# Changing a nanobody against a Hyphomicrobium DUF1488 protein

The target, from a DUF1488 domain-containing protein of Hyphomicrobium: MLRKLLNRPARCKGADDPAQPLLPTTEAAEIDGLAVRWIMTDGKKNIVCWARAAALEKLEANPDLEKASYLEAFQRHRQKFEAAAATIHKRGLLDGNAIVVRKENV

The starting binder, a nanobody (VHH): QVKLEESGGGLVQAGGSLRLSCAASGSTSIIKYMGWFRQAPGKEREFVADINAKRGSTYYADSVKGRFTIYRDNYKNTVYLQMNSLKPEDTAVYYCNASRPGSDDDYWGQGTQVTVSS

Computed backbone of the complex, before any changes:
Amino acid sequence: MLRKLLNRPARCKGADDPAQPLLPTTEAAEIDGLAVRWIMTDGKKNIVCWARAAALEKLEANPDLEKASYLEAFQRHRQKFEAAAATIHKRGLLDGNAIVVRKENV
Amino acid sequence: QVKLEESGGGLVQAGGSLRLSCAASGSTSIIKYMGWFRQAPGKEREFVADINAKRGSTYYADSVKGRFTIYRDNYKNTVYLQMNSLKPEDTAVYYCNASRPGSDDDYWGQGTQVTVSS
């Protein structure tokens, strides 16, 4: 326990800047196997965001949502994903250098 | 629990071929997709390809389409990645991955190194 806490990767210090809101970008989202990957920005740097498959399935109310439909599903719910990402960013709950929106976040 | 064991990595010249294997054991009936991710030094892990365990439909990252083929052996719960026309940028540790419906908790193998020399 103590060694794990001392050696645990630190919370990403650059991602713990709650004074900068997280904003959408115009970059296209893309499918990455288990998720949809898209880019947001805090005005200083780009931040990678992921919409996990279970979150997409939940918002579509379709546990059998096919991977080929993930981008369309993401675009239908993009504002919810971006709002969830902004909340995660504001709370400093990044996963490494990225924001991961899971089904619990939507 | 699902356990994933990768094999088939190695060193190959650019333009060459390799075949990776991933054998799944344990509670394999819960697997929705099984496939491959890769990670080069200093880069984020990226998706390569997967196959739907029930329907057999496949999905590929754009960077590997036309060069890589994923397929499975239905009796052994083994997924293969045939990698042709390999490029130095394909150099990475390749990880087998299995996902299940309604969960974001995936299963991961330990990885197998693929090195493509120019």

The site spanned helices, strands and loops. It offered charged side chains at target Arg52, Glu57, Glu66 and Lys67, and nonpolar ones at Ile31 and Leu34. The binder reached it with its framework and all three complementarity-determining regions (CDRs).

All structures and binding effects here were computed rather than measured. Numbering is sequential along each chain, without an antibody scheme. Each round changed the incumbent, the best design so far, and was judged against it.

## Round 1

With Lys32His and Ser103Ala, the binder's predicted affinity fell. In CDR1, Lys32 had formed a salt bridge with target Glu57 and hydrogen-bonded to the target's Pro63 backbone, while CDR3's Ser103 only grazed target Ala54. Shorter, mostly neutral histidine may have lost that bridge, but no reliable pose emerged.

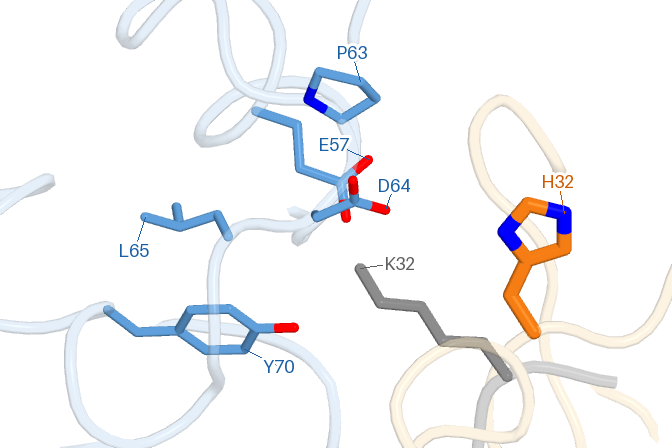
Lys32His near target Glu57 and Pro63, with the old side chain gray, the new one orange and target residues blue. The close-ups each come from a single predicted structure, whose polar contacts are dashed; the text follows the consensus of the predictions, so the two can differ.

## Round 2

The Tyr33Trp, Asp50Leu variant was predicted to bind less strongly. Both original residues had held target Lys67: CDR1's Tyr33 by packing and a backbone hydrogen bond, CDR2's Asp50 by a salt bridge. Leucine cannot pair with a charge, a plausible cost, although the variant's placement was uncertain.

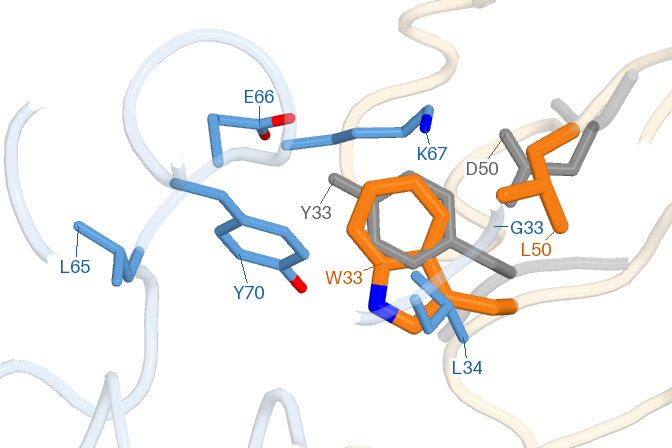
Tyr33Trp and Asp50Leu near target Leu34, Lys67 and Tyr70.

## Round 3

The Tyr33Phe, Asp106Glu form gripped the target less tightly in the prediction, with no dependable pose. Phenylalanine lacks the hydroxyl that Tyr33 could use for hydrogen bonding. Glutamate kept the charge with which CDR3's Asp106 had bridged to target Arg52, making the missing hydroxyl the likelier cause.

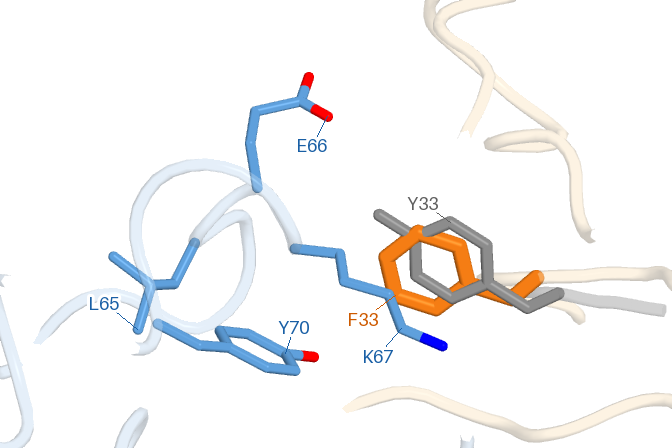
Tyr33Phe near target Lys67 and Tyr70.

## Round 4

With Ser57Ala and Ser103Thr, predicted affinity rose, and both were kept. CDR2's Ala57 gave up serine's faint touch on target Glu66, and Thr103 still only brushed target Ala54. Binder Asp104 no longer lay near target Glu104, perhaps easing repulsion, but the changed residues' own contacts explained little.

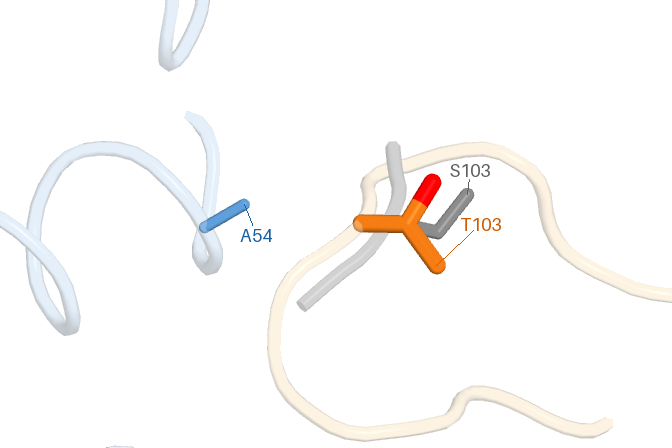
Ser103Thr beside target Ala54.

## Round 5

The Tyr33Trp, Ser99Tyr variant was expected to bind far less strongly. Tryptophan enlarged the ring resting on target Lys67, while tyrosine replaced a CDR3 serine that had no stable contact. Without a trustworthy pose, neither could be singled out.

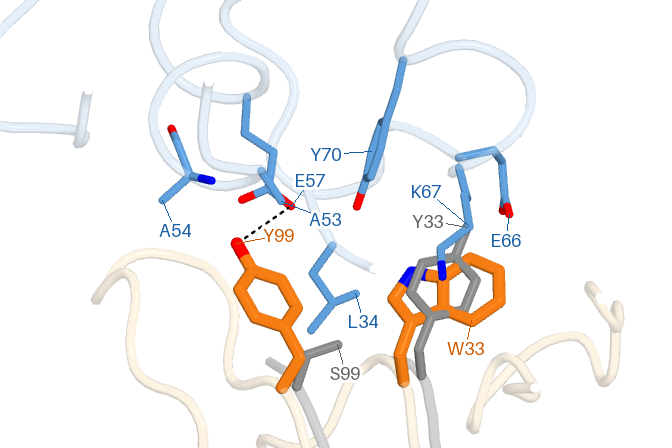
Tyr33Trp and Ser99Tyr near target Leu34, Ala54 and Lys67.

## Round 6

The Ser99Tyr, Gly102Glu form was predicted to grip more tightly and became the incumbent. Unlike serine, Tyr99 packed against target Leu34 and Arg52 and hydrogen-bonded to the Ala54 backbone. CDR3's Glu102 kept glycine's backbone hydrogen bond to target Lys103 but lost the one to Glu57.

The pose shifted, and binder Tyr33 traded its bond to the target's Lys67 backbone for one to Tyr70. The new ring's packing plausibly helped, though neither change was tested alone.

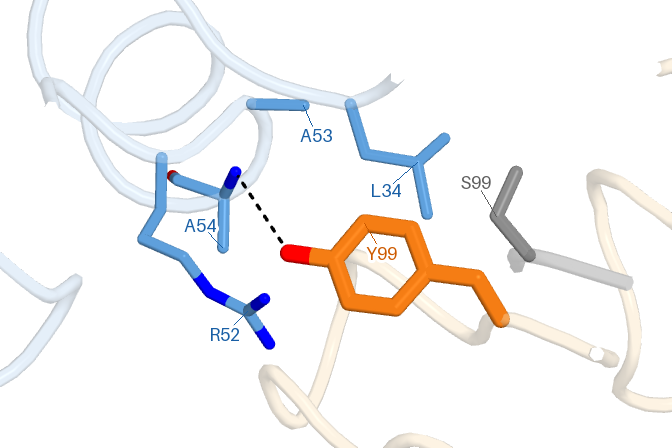
Ser99Tyr among target Leu34, Arg52 and Ala54.

## Round 7

With Asp104Phe, computed affinity dropped sharply. This CDR3 aspartate had formed a salt bridge with target Arg52, packed against Ala54 and Lys103, and hydrogen-bonded to the Lys103 backbone. No credible pose remained, suggesting that a bulky, uncharged ring could not stand in for the small acid.

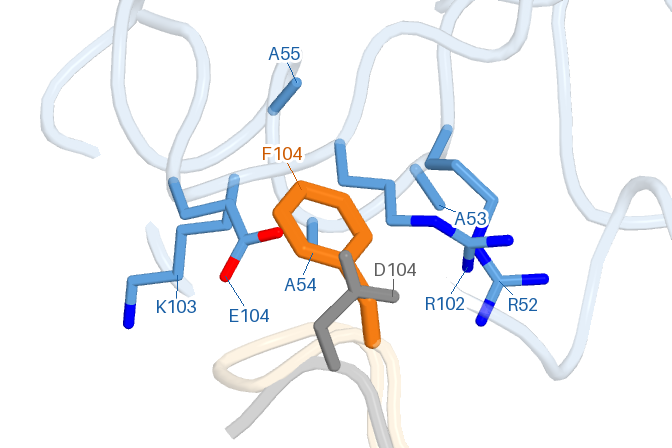
Asp104Phe, laid onto the earlier pose, near target Arg52, Ala54 and Lys103.

## Round 8

The Pro101Tyr, Asp104Leu variant was predicted to bind much less strongly and could not be placed reliably. CDR3's Pro101 had nestled against target Ala54 and Glu57. Tyrosine may have crowded that spot or loosened the loop, while leucine removed the charge facing target Arg52.

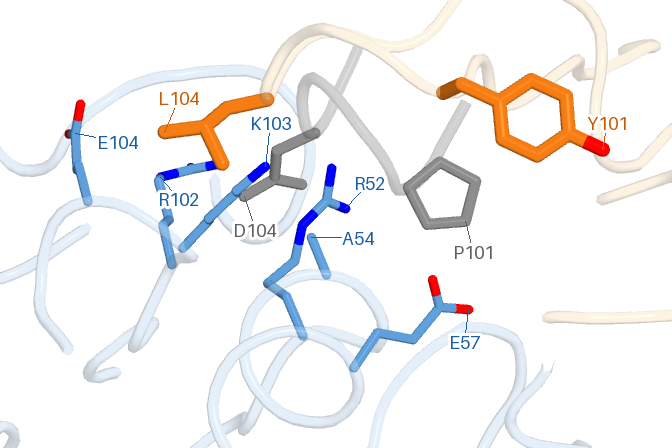
Asp104Leu and Pro101Tyr, laid onto the earlier pose, near target Arg52, Ala54 and Glu57.

## Round 9

The Asn97Ile, Tyr99Gln, Asp104Ser form had a far looser predicted grip and no clear pose. CDR3's Asn97 had only skimmed target Leu34. The other changes removed the ring packed against that leucine and an acid paired with target Arg52, probably the larger losses.

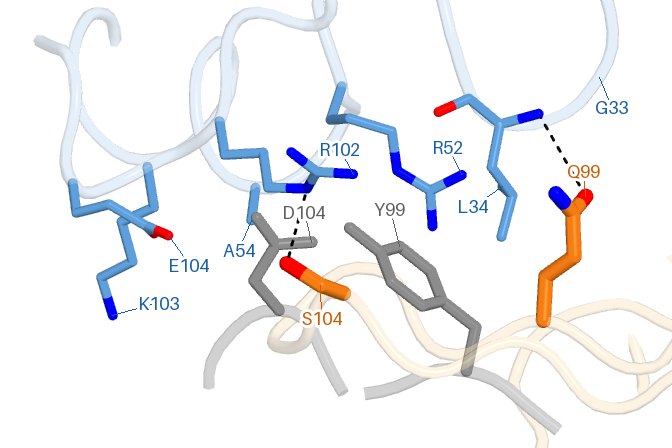
Tyr99Gln and Asp104Ser near target Leu34, Arg52 and Lys103.

## Round 10

With Asp106Glu alone, predicted affinity rose, and the change was carried forward. Glutamate preserved the salt bridge to target Arg52 and, being one methylene longer, also packed against Leu34. That reach apparently outweighed losses elsewhere, including binder Tyr33's packing on the same leucine.

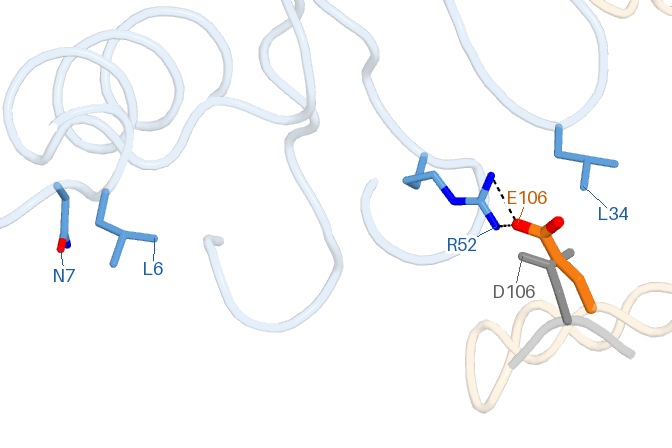
Asp106Glu beside target Leu34 and Arg52.

## Round 11

The Ser29Gly, Tyr33Trp variant was expected to bind far less strongly. CDR1 position 29 had no lasting contact before or after. Trp33 packed against target Leu34 and Lys67 but lacked tyrosine's hydrogen bond to Tyr70. Binder Phe37 and Glu106 lost their packing on target Leu34, so the larger ring may have displaced its neighbors.

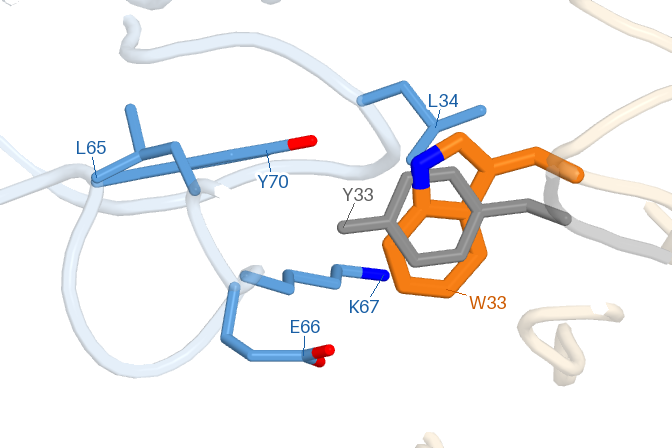
Tyr33Trp near target Leu34, Lys67 and Tyr70.

## Round 12

The Tyr33His, Tyr59Val form was predicted to grip much less tightly, with an unresolved pose. Both tyrosines had lain against target Lys67, and CDR2's Tyr59 also against target Ile31. Smaller side chains presumably covered less of this surface.

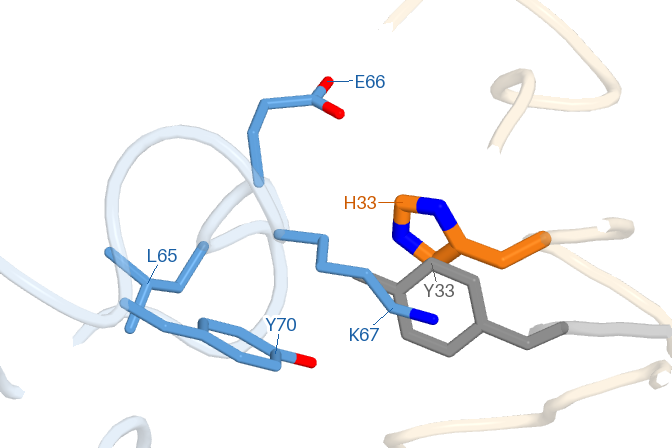
Tyr33His near target Lys67 and Tyr70.

## Round 13

With Asn97Leu, computed affinity stayed about where it was, and the incumbent stood. Leucine packed against target Leu34, which asparagine had only grazed, but binder Tyr99 stopped packing on target Arg52. The gains and losses may have canceled.

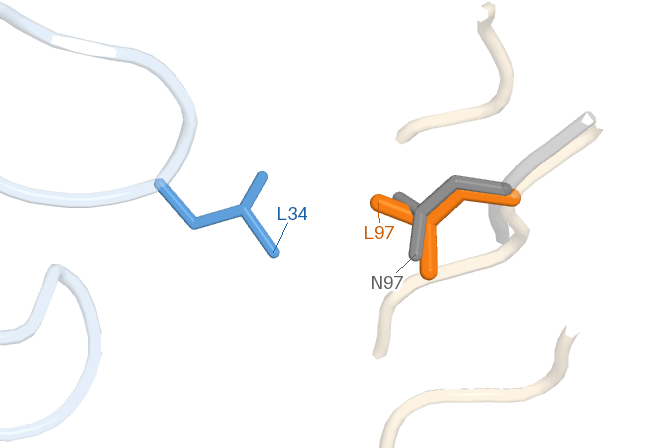
Asn97Leu beside target Leu34.

## Round 14

The Tyr33Trp, Lys54Gln, Asn97Leu variant was predicted to bind about as strongly, and was not kept. Trp33 again lost the bond to target Tyr70 and added packing on Leu34, which binder Leu97 merely brushed. CDR2 position 54 made no stable contact either way. New hydrogen bonds from binder Asn52 and Tyr59 to target Glu66 may have compensated, so tryptophan's cost seemed to depend on context.

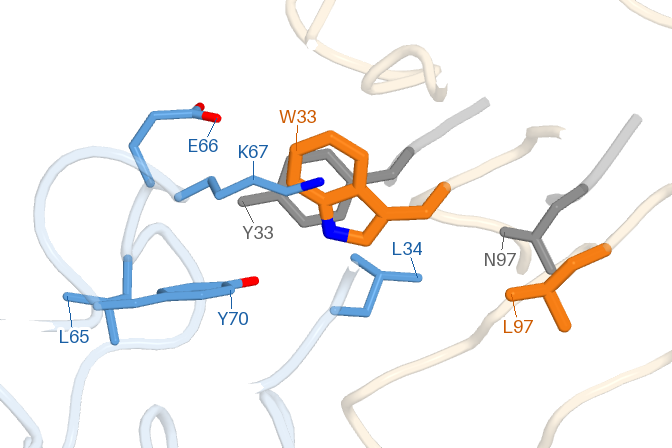
Tyr33Trp and Asn97Leu near target Leu34, Lys67 and Tyr70.

## Round 15

The Lys32Tyr, Arg55Asn form had a much weaker predicted grip and no convincing pose. Lys32 had bridged to target Glu57 and bonded to the target backbone at Pro63 and Leu65, while CDR2's Arg55 had paired with target Glu66. Removing positive charge opposite these acids was the likely cost.

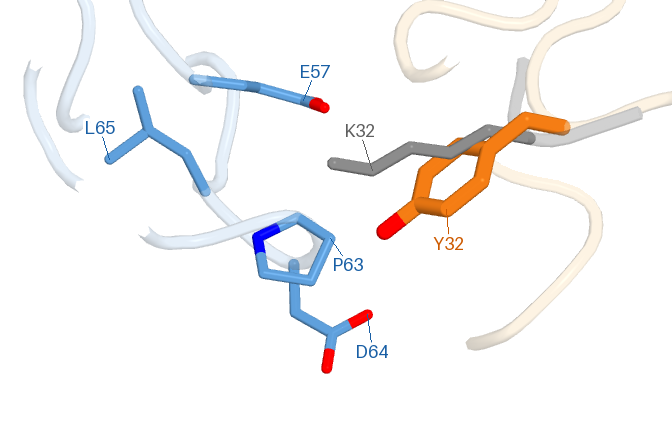
Lys32Tyr near target Glu57, Pro63 and Leu65.

## Round 16

With Tyr99Ser, Glu102Ser and Asp104Gly, predicted affinity fell steeply, and the pose was uncertain. Glu102 had bonded to target Lys103 through its backbone, which serine could also offer. Losing the ring against target Leu34 and the acid facing Arg52 probably mattered more.

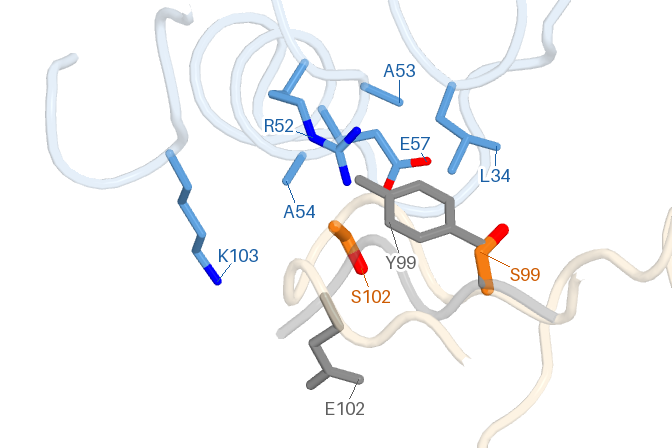
Tyr99Ser and Glu102Ser, laid onto the earlier pose, near target Leu34, Arg52 and Lys103.

## Round 17

The Ser29Gly, Tyr59Trp, Asn97Leu variant was predicted to bind more strongly and became the incumbent. Trp59 kept tyrosine's packing on target Ile31 and Lys67 and extended it to Ala68. Gly29 stayed clear of the target, and Leu97 only skimmed target Leu34. Binder Tyr33's packing moved from target Lys67 to Leu34. The broader ring was the likeliest contributor, though it was never isolated.

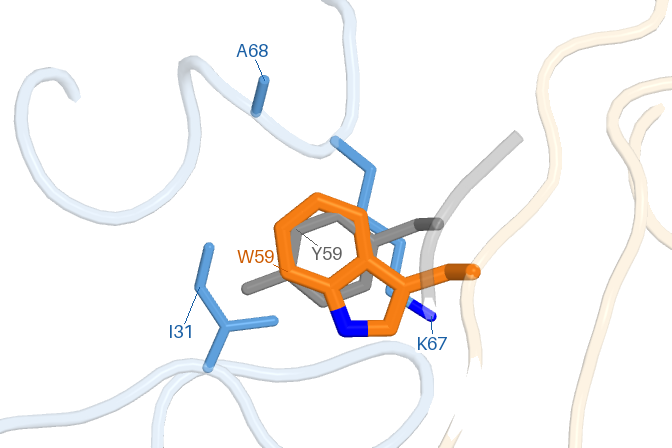
Tyr59Trp against target Ile31, Lys67 and Ala68.

## Round 18

The Tyr33Phe, Lys54Phe, Asp104Glu form was expected to grip far less tightly, and no reliable pose emerged. Phe33 lacked the hydroxyl for bonding to target Tyr70, and Phe54 replaced a lysine that had grazed target Asp64. Binder Glu104 kept its charge but may have been too long for aspartate's niche. Their effects could not be separated.

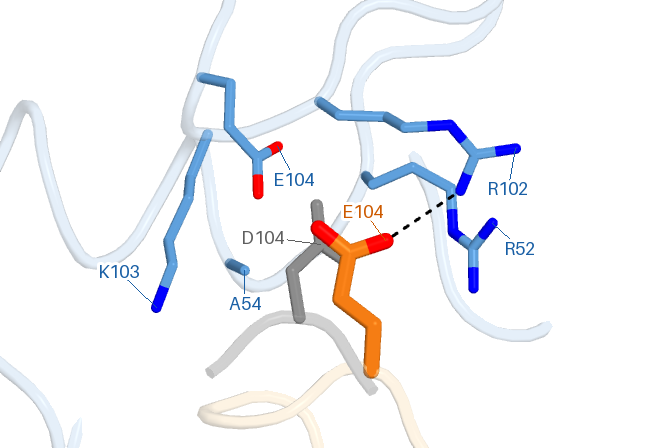
Asp104Glu near target Arg52, Ala54 and Lys103.

## The resulting design

The best design came from round 17: QVKLEESGGGLVQAGGSLRLSCAASGSTGIIKYMGWFRQAPGKEREFVADINAKRGATWYADSVKGRFTIYRDNYKNTVYLQMNSLKPEDTAVYYCLAYRPETDDEYWGQGTQVTVSS

It carried Ser29Gly, Ser57Ala, Tyr59Trp, Asn97Leu, Ser99Tyr, Gly102Glu, Ser103Thr and Asp106Glu. It was predicted to bind far more strongly than the start, with a confidently modeled interface.

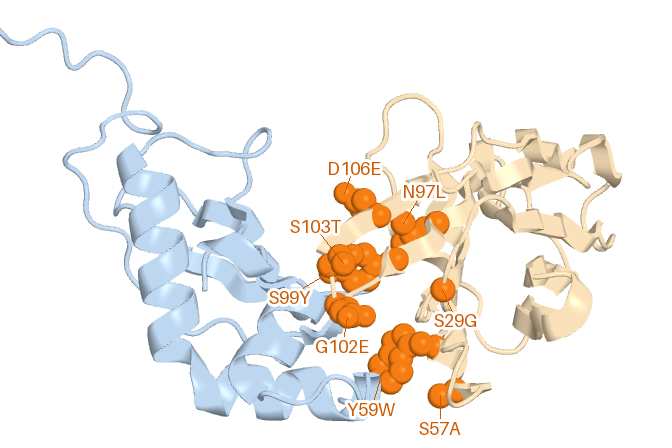
The final complex, with the target pale blue, the binder pale orange and side chains that differ from the start as orange spheres.

## What this target wants

The predictions favored complementary charges: binder Lys32 opposite target Glu57, binder Asp50 opposite target Lys67, and binder Asp104 and Glu106 opposite target Arg52. Glutamate suited position 106, whereas every variant that replaced Asp104 fared far worse.

They also favored rings over nonpolar surfaces. Binder Trp59 covered target Ile31, Lys67 and Ala68. Binder Tyr33 and Tyr99 packed against target Leu34 while hydrogen-bonding to target Tyr70 and the Ala54 backbone, respectively. Binder Phe47, Pro101 and the backbone of Glu102 completed the interface.

The models argued against neutralizing those charges, shrinking those rings or replacing Tyr33, where even tryptophan at best broke even. Most of that evidence came from combined changes, so it speaks more firmly to the pattern than to any one residue.